Interviewer: What surface does this nanobody cover on its target, 50S ribosomal protein L29? Both chains are numbered sequentially, without an antibody scheme.

The target is: MQSPYEERAGELLKEKKKELRSLKKEILTEKGFFGKRRLEKKIKEATEDIEYLKNDIYRYRRGVAWNKQMELKRITK

The starting binder is: QLQLVESGGGLVQAGGSMRLSCAASRNVRLGFMGWHRQAPGKQRELVAKILVELPDYADSVKGRFTISRDNTKNTVYLQMNSLKVEDTAVYYCAAEDSSTGDGYWGQGTQVTVSS

Computed backbone of the complex, before any changes:
């Protein structure tokens, strides 16, 4: 059984993947330099969001303790 | 070098409200933002996080605390309502640069709830 958080995260992941597919189709027909740059930025951002959601769902499924689930890389220094 | 600058802490009576803010010093995209707290004699604990646009909370604060972010200002907020004496702690902002994976902590802001 998925937790309520996992269900919401999974739903958002699906929405972000759909957004990414739409953006990739849109950029193929964009002729303007600045329009293309704007779409490239949106594609990068959607891709990053997808990776964050996938990683967070993975941590939840592995049972990482709540206070450790968002362990920050490095700066624990 | 990215710095997280916290504000909004202080002294408040039990049952009161307080809003914490945390702003990034540069215009960078943060994939994760959150708040941790450390009470005297206790380990630092994650209180609330917001990932993309999805908030999540520790059980002890659900229904009382709300995390939100303003991506145009690279700022995260923690609205704390119905405060209790046990909420007394130093509150730390945390964030991760989505491009590099580098994580950052703020310097901490004291929240003291008096009965």
């Amino acid at each position: 059984m998925q937790s309520p958080y996992e269900e919401r995260a999974g739903e958002l992941l699906k929405e972000k993947k759909k957004e990414l597919r739409s953006l990739k189709k849109e950029i193929l027909t964009e002729k303007g330099f600045f329009g293309k740059r704007r779409l490239e930025k949106k594609i990068k951002e959607a891709t990053e969001d997808i990776e964050y959601l996938k990683n967070d769902i993975y941590r939840y499924r592995r049972g990482v303790a709540w206070n450790k689930q968002m362990e920050l890389k490095r700066i624990t220094k | 070098q990215l710095q997280l600058v916290e504000s909004g802490g202080g002294l408040v009576q039990a049952g009161g409200s307080m809003r914490l803010s945390c702003a990034a010093s540069r215009n960078v995209r943060l994939g994760f933002m959150g708040w941790h707290r450390q009470a005297p004699g206790k380990q630092r604990e994650l209180v609330a996080k917001i990932l993309v646009e999805l908030p999540d909370y520790a059980d002890s604060v659900k229904g009382r605390f709300t995390i939100s972010r303003d991506n145009t200002k690279n700022t995260v907020y923690l609205q704390m309502n119905s405060l209790k004496v046990e909420d007394t702690a130093v509150y730390y902002c945390a964030a991760e640069d989505s491009s590099t994976g580098d994580g950052y902590w703020g310097q901490g802001t004291q929240v003291t709830v008096s009965s």

Designer: It covers a mostly helical surface, with acidic Glu45, Glu48, Asp49 and Asp56, aromatic Tyr5, Tyr52, Tyr60 and Trp66, and a loop bearing Met70. Every structure and outcome here is a computer prediction, with nothing measured in a lab.

Interviewer: How do Glu53→Ile and Asp56→Lys in the binder's CDR2 fare?

Designer: They come out far behind the start in the prediction. Binder Glu53 has no steady contact, but binder Asp56 rests against target Tyr5 and Trp66 and hydrogen-bonds to Tyr60. Reversing its charge may disrupt that arrangement, although the variant cannot be placed reliably and either change could be responsible.

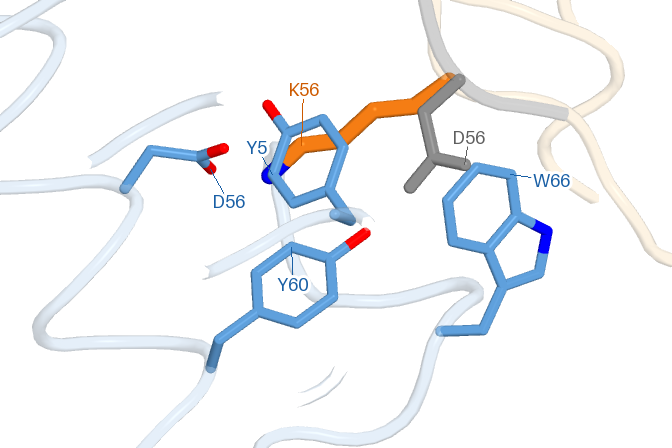
Binder Asp56→Lys is overlaid on the earlier pose, with the old side chain gray, the new one orange, and target Tyr5, Asp56, Tyr60 and Trp66 blue. Throughout, dashed lines are the polar contacts of just the one model drawn; the text goes by what most predictions agree on, which may be fewer bonds.

Interviewer: What about Glu53→Ala alone?

Designer: Predicted affinity falls sharply, and no dependable binding pose emerges. Since the glutamate has no steady partner on the target, the contacts don't explain this.

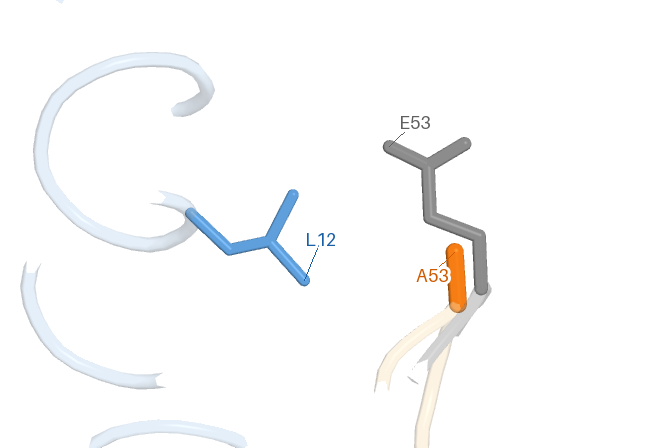
Binder Glu53→Ala is shown with target Leu12.

Interviewer: And Leu54→Trp with Tyr57→Leu, also in CDR2?

Designer: The pair is computed to be highly unfavorable. Binder Leu54 nestles against target Tyr5, Arg8 and Ala9, while binder Tyr57 grazes target Trp66. Tryptophan may be too bulky, but with two changes and an uncertain pose, that is only a guess.

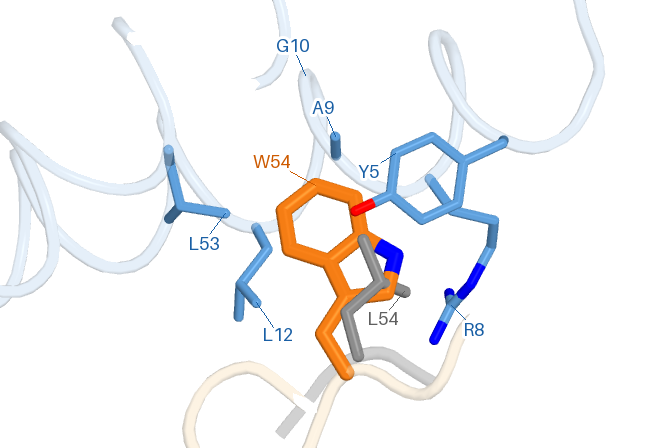
Binder Leu54→Trp is overlaid on the earlier pose near target Tyr5, Arg8, Ala9 and Leu12.

Interviewer: What happens with Glu53→Gly and Asp56→Tyr?

Designer: That design is predicted to bind worse, so the start remains the current lead. A large ring replaces the small carboxylate that bonds to target Tyr60. The pose is unresolved, and I can't divide the blame between the changes.

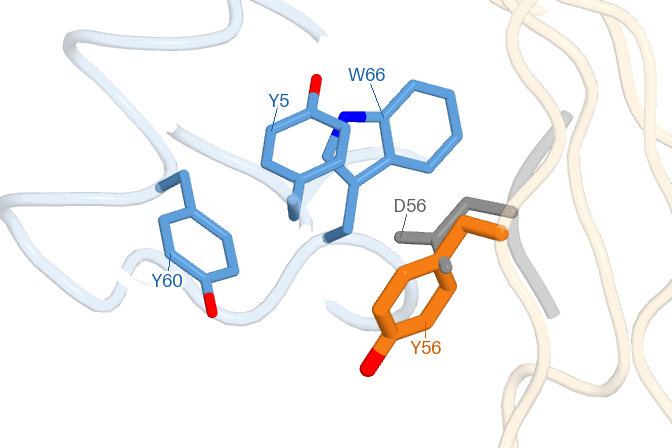
Binder Asp56→Tyr appears with target Tyr5, Tyr60 and Trp66.

Interviewer: How about Pro55→Leu in CDR2 with Tyr104→Leu in CDR3?

Designer: The prediction is essentially level, and neither is kept. Binder Pro55 only brushes target Tyr5, whereas Leu55 makes a backbone hydrogen bond to target Arg8. Position 104 loses its faint touch on target Leu72, and contacts elsewhere go too, including binder Glu96's hydrogen bond to target Tyr52. Gains and losses may cancel.

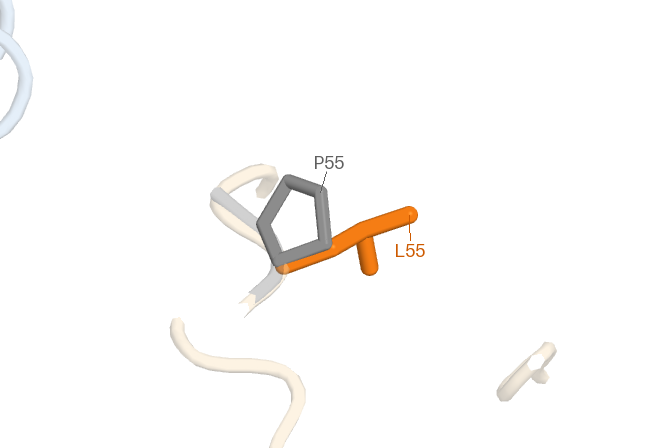
Binder Pro55→Leu is shown with no target residue near enough to draw.

Interviewer: What does Gly101→Trp do in CDR3?

Designer: Predicted affinity rises, making this the current lead. Glycine hardly reaches target Lys73, but tryptophan lies against Glu51, Tyr52, Asn55 and Lys73. Its broad ring plausibly covers surface that was left exposed. Binder framework residues Arg44 and Leu46 also gain backbone hydrogen bonds to target Asn67.

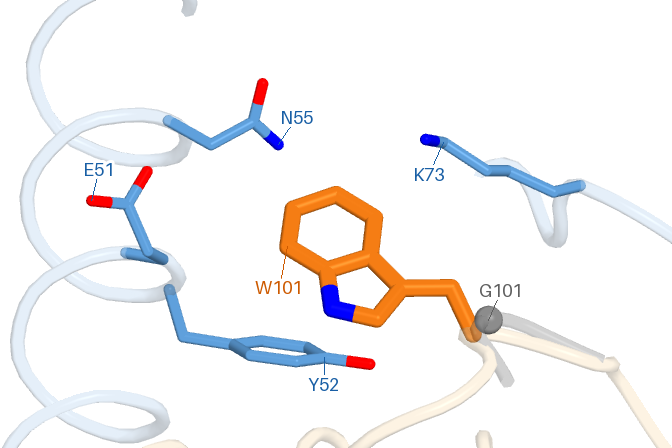
Binder Gly101→Trp is shown among target Glu51, Tyr52, Asn55 and Lys73.

Interviewer: With Trp101 in place, what of Leu54→Val and, in CDR3, Ala94→Phe?

Designer: The modelled interface deteriorates badly. Valine keeps target Tyr5 and Arg8 but loses Ala9 and Leu12, which leucine reaches in the current lead. Binder Ala94 skims target Met70 and Leu72, whereas Phe94 meets Trp66 in a shifted pose. Either shorter reach or added bulk could unsettle the fit.

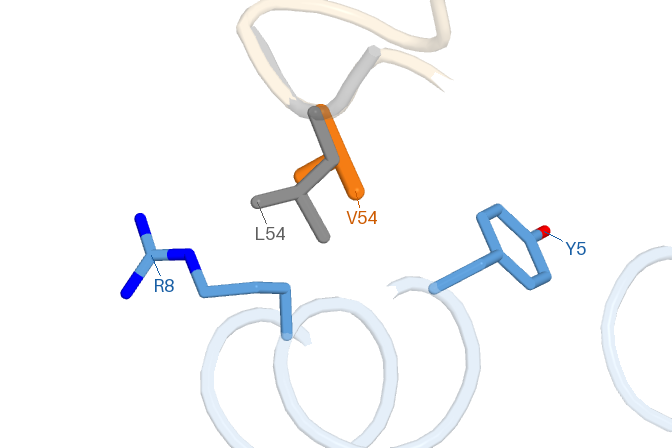
Binder Leu54→Val appears beside target Tyr5 and Arg8, with the old binder overlaid on the new pose.

Interviewer: And Ser98→Tyr in CDR3?

Designer: It is predicted to bind much worse. Serine hydrogen-bonds to target Glu48, while tyrosine bonds to that residue's backbone and also leans on target Tyr52. The binder moves, losing its Arg29 salt bridge to target Glu45 and its Phe32 contact with target Met70. The ring probably cannot fit without displacing the binder.

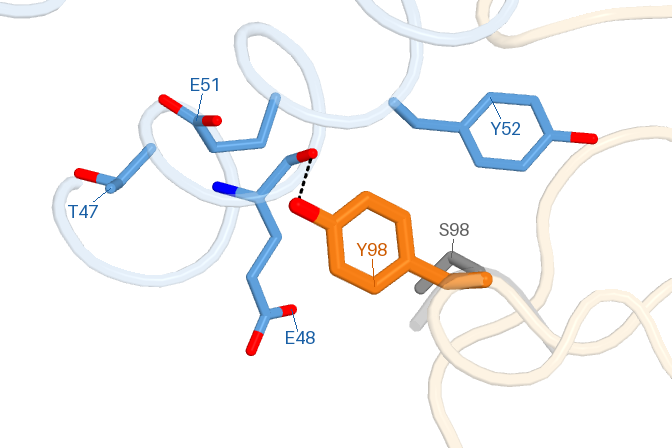
Binder Ser98→Tyr appears near target Thr47, Glu48, Glu51 and Tyr52, with the old binder overlaid on the new pose.

Interviewer: What follows from Lys49→Asn in CDR2?

Designer: Predicted affinity drops steeply. The lysine forms a salt bridge with target Asp56, and the variant has no trustworthy pose. Asparagine is shorter and neutral, so it likely lacks both the reach and the charge for that pairing.

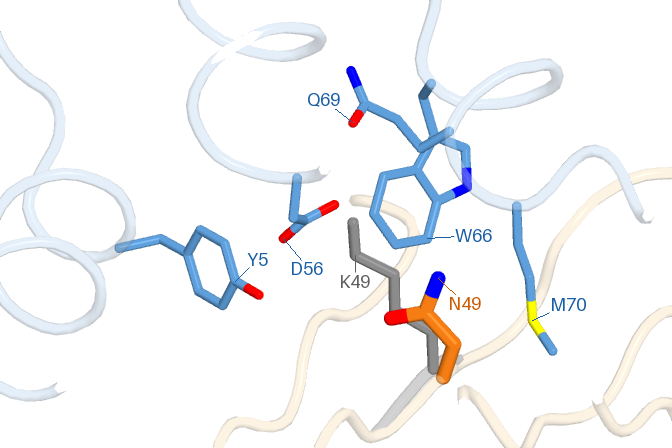
Binder Lys49→Asn is overlaid on the earlier pose near target Tyr5, Asp56, Trp66, Gln69 and Met70.

Interviewer: This round pairs Ser99→Tyr with Gly103→Tyr in CDR3. How does it go?

Designer: It finishes far behind in the prediction. Binder Tyr99 turns a light touch on target Lys44 into fuller contact. However, binder Gly103 pairs its backbone with those of target Arg74 and Thr76, and Tyr103 merely rests on Arg74 in a shifted pose. Losing those hydrogen bonds may matter, though neither change is isolated.

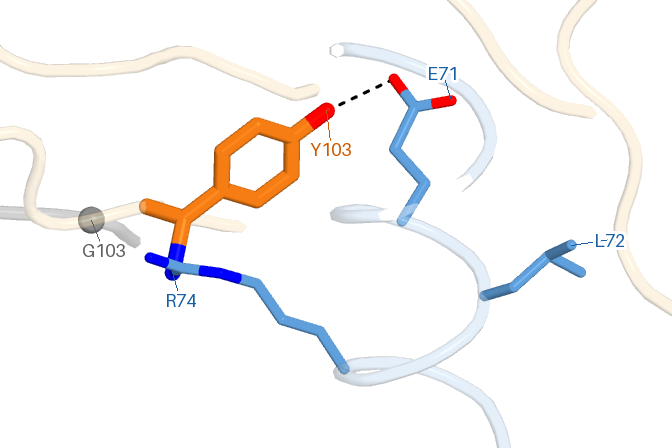
Binder Gly103→Tyr is shown with target Glu71, Leu72 and Arg74.

Interviewer: What about Tyr57→Ile?

Designer: It is computed to be strongly unfavorable. Locally, only a glancing contact with target Trp66 disappears. Farther off, binder Leu46 loses its backbone hydrogen bonds to target Trp66 and Asn67 and its contact with Met70. I infer that the tyrosine supports the binder's shape there.

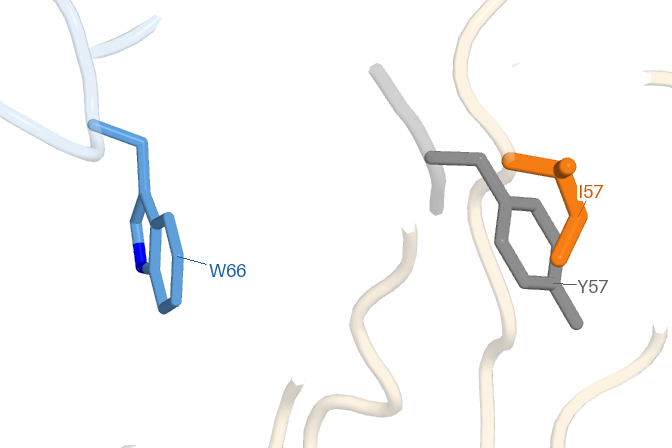
Binder Tyr57→Ile appears beside target Trp66.

Interviewer: And Tyr57→Asn?

Designer: Predicted binding is far weaker here too, and the binder has no reliable placement. Neither a branched hydrophobic side chain nor a small polar one substitutes, which fits a structural role for the ring.

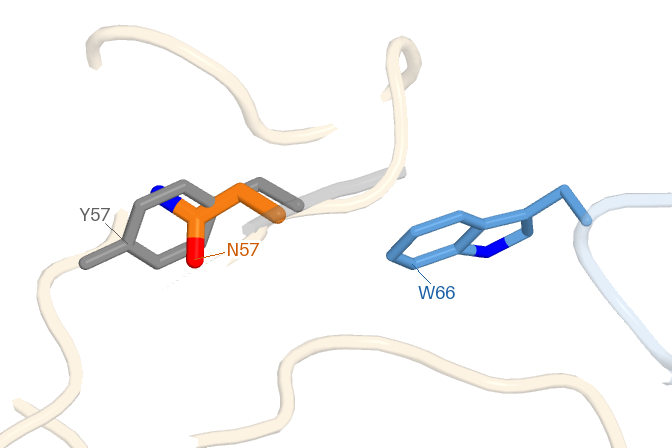
Binder Tyr57→Asn is overlaid on the earlier pose beside target Trp66.

Interviewer: In CDR1, how do Gly31→Pro and Met33→Ala fare?

Designer: The modelled interface improves, and both join Trp101 in the current lead. Proline sits against target Tyr52, which glycine only grazes, while position 33 stays at the fringe of target Met70. Binder Ala94 and Ser98 gain contact with target Met70 and Tyr52, respectively, though some polar contacts go. Proline may also stiffen the loop, but the credit belongs to the pair.

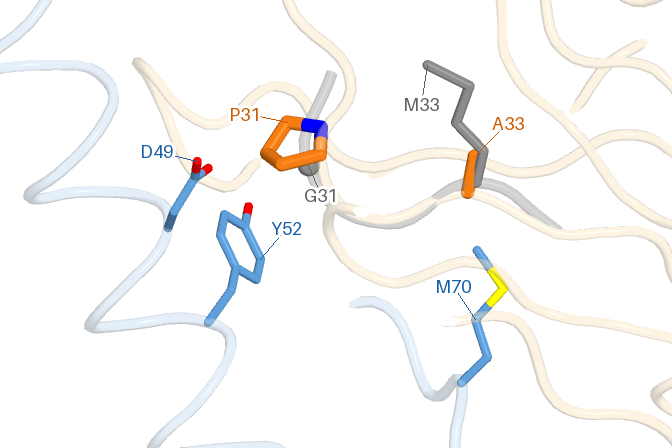
Binder Gly31→Pro and Met33→Ala are shown with target Asp49, Tyr52 and Met70.

Interviewer: What does Leu54→Tyr do to that design?

Designer: It lowers predicted affinity greatly. Leucine touches target Tyr5, Arg8, Ala9 and Leu12, whereas tyrosine keeps only Arg8, adding a hydrogen bond to it. The pose shifts, and binder Glu53 gains a salt bridge to target Lys16. Those polar gains apparently cannot replace leucine's snug fit.

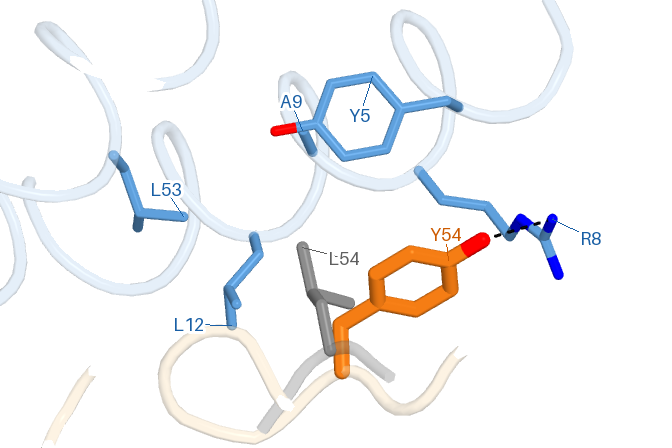
Binder Leu54→Tyr is shown among target Tyr5, Arg8, Ala9, Leu12 and Leu53.

Interviewer: And Phe32→Gln in CDR1 with Trp101→Gly?

Designer: Predicted affinity holds about steady, so the current lead stays. Glutamine touches target Tyr52 and Met70, as phenylalanine does. Glycine gives up tryptophan's contacts with target Glu51, Tyr52 and Lys73. Either the tryptophan matters less in this design or glutamine compensates.

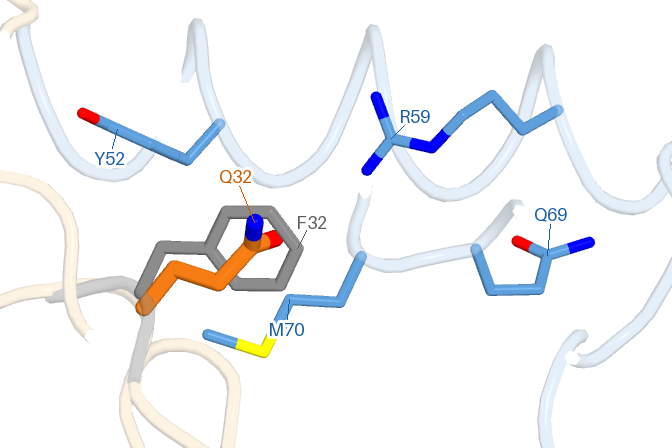
Binder Phe32→Gln appears with target Tyr52, Arg59, Gln69 and Met70.

Interviewer: What if Trp101→Gly comes with Glu53→Gly?

Designer: That pair comes out ahead in the prediction and becomes the current lead. Position 53 loses the contact it now has with target Leu12, and position 101 retains only a faint touch on target Lys73. The contacts don't explain the gain. Glycine might let CDR2 bend more comfortably, but Glu53→Gly also appears in an unfavorable pair, so context seems to matter.

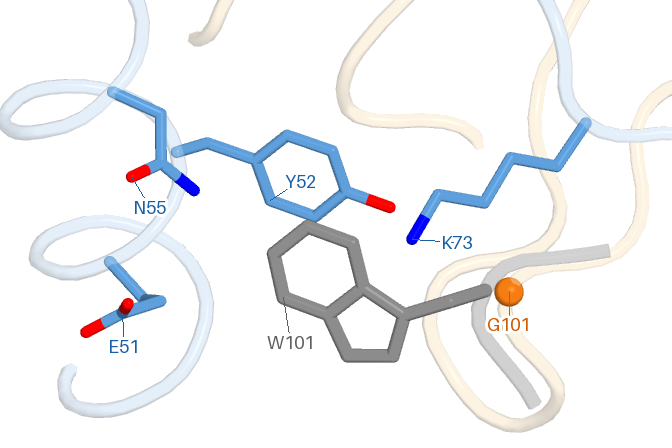
Binder Trp101→Gly is shown with target Glu51, Tyr52, Asn55 and Lys73.

Interviewer: How about Ser99→Asp and Asp102→Thr in CDR3?

Designer: The computed result is about a tie, and neither is carried forward. Where serine only brushes target Lys44 and Glu48, aspartate forms a salt bridge with the first but sits near the like charge of the second, so the effects may offset. Position 102 contacts target Ile75 either way.

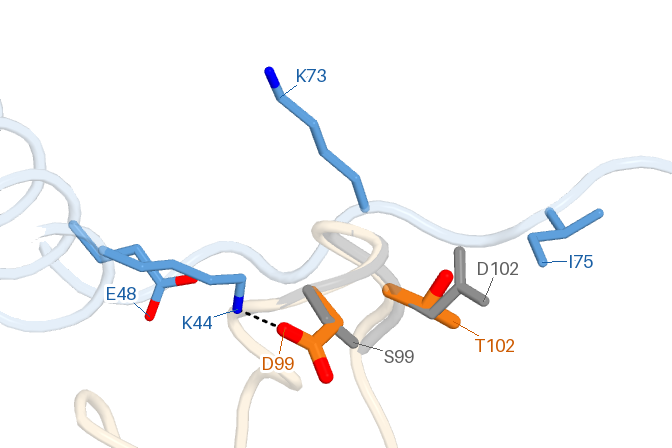
Binder Ser99→Asp and Asp102→Thr appear with target Lys44, Glu48, Lys73 and Ile75.

Interviewer: And Pro31→Val with Gly34→Lys in CDR1?

Designer: Together they are predicted to bind far worse. Valine still meets target Tyr52, and lysine lies against target Met70, which glycine scarcely reaches. Binder Lys49 trades target Gln69 for Tyr5. These contacts explain little, though lost loop rigidity or crowding by the new lysine is possible.

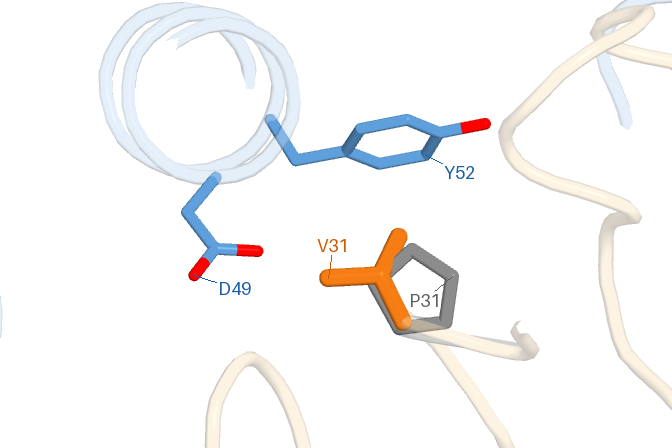
Binder Pro31→Val is shown beside target Asp49 and Tyr52.

Interviewer: Which design ranks highest overall?

Designer: The one carrying Gly31→Pro, Met33→Ala and Glu53→Gly, with position 101 back to glycine. It is predicted to bind far better than the start, with a confidently modelled interface.

Its sequence is: QLQLVESGGGLVQAGGSMRLSCAASRNVRLPFAGWHRQAPGKQRELVAKILVGLPDYADSVKGRFTISRDNTKNTVYLQMNSLKVEDTAVYYCAAEDSSTGDGYWGQGTQVTVSS

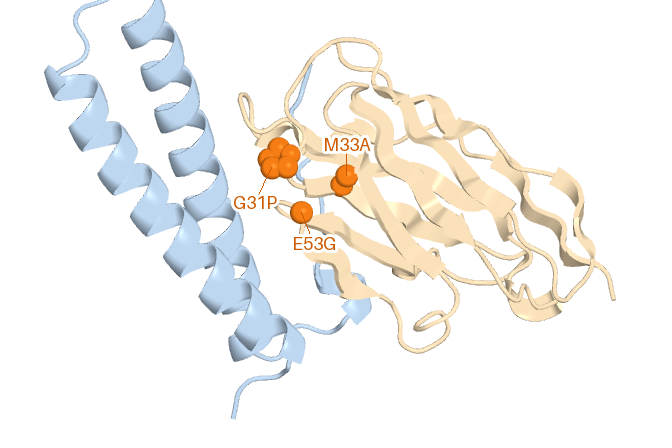
The final complex shows the target in pale blue and the binder in pale orange, with side chains that differ from the start as orange spheres.

Interviewer: So what does this target want from a binder?

Designer: The predictions favor positive charges facing its acids: binder Lys49 at target Asp56, and binder Arg29 at target Glu48 and Asp49. They favor aliphatic side chains at binder Leu51, Val52 and Leu54 against the helices, and binder Pro31, Phe32 and Glu96 around target Tyr52. Small polar residues supply hydrogen bonds, from binder Asp56 to target Tyr60 and binder Ser98 to target Glu48, while binder Leu46 and Gly103 bond through their backbones. Several of these positions are never varied, so their roles rest on modelled contacts alone.

In the binder, the predictions argue against large rings at 54 and 98, removing the charge at 49, and replacing Tyr57 despite its slight contact. At 53, alanine is disfavored, while glycine suits the final combination. Added contacts seem to help only when the rest of the binder stays seated.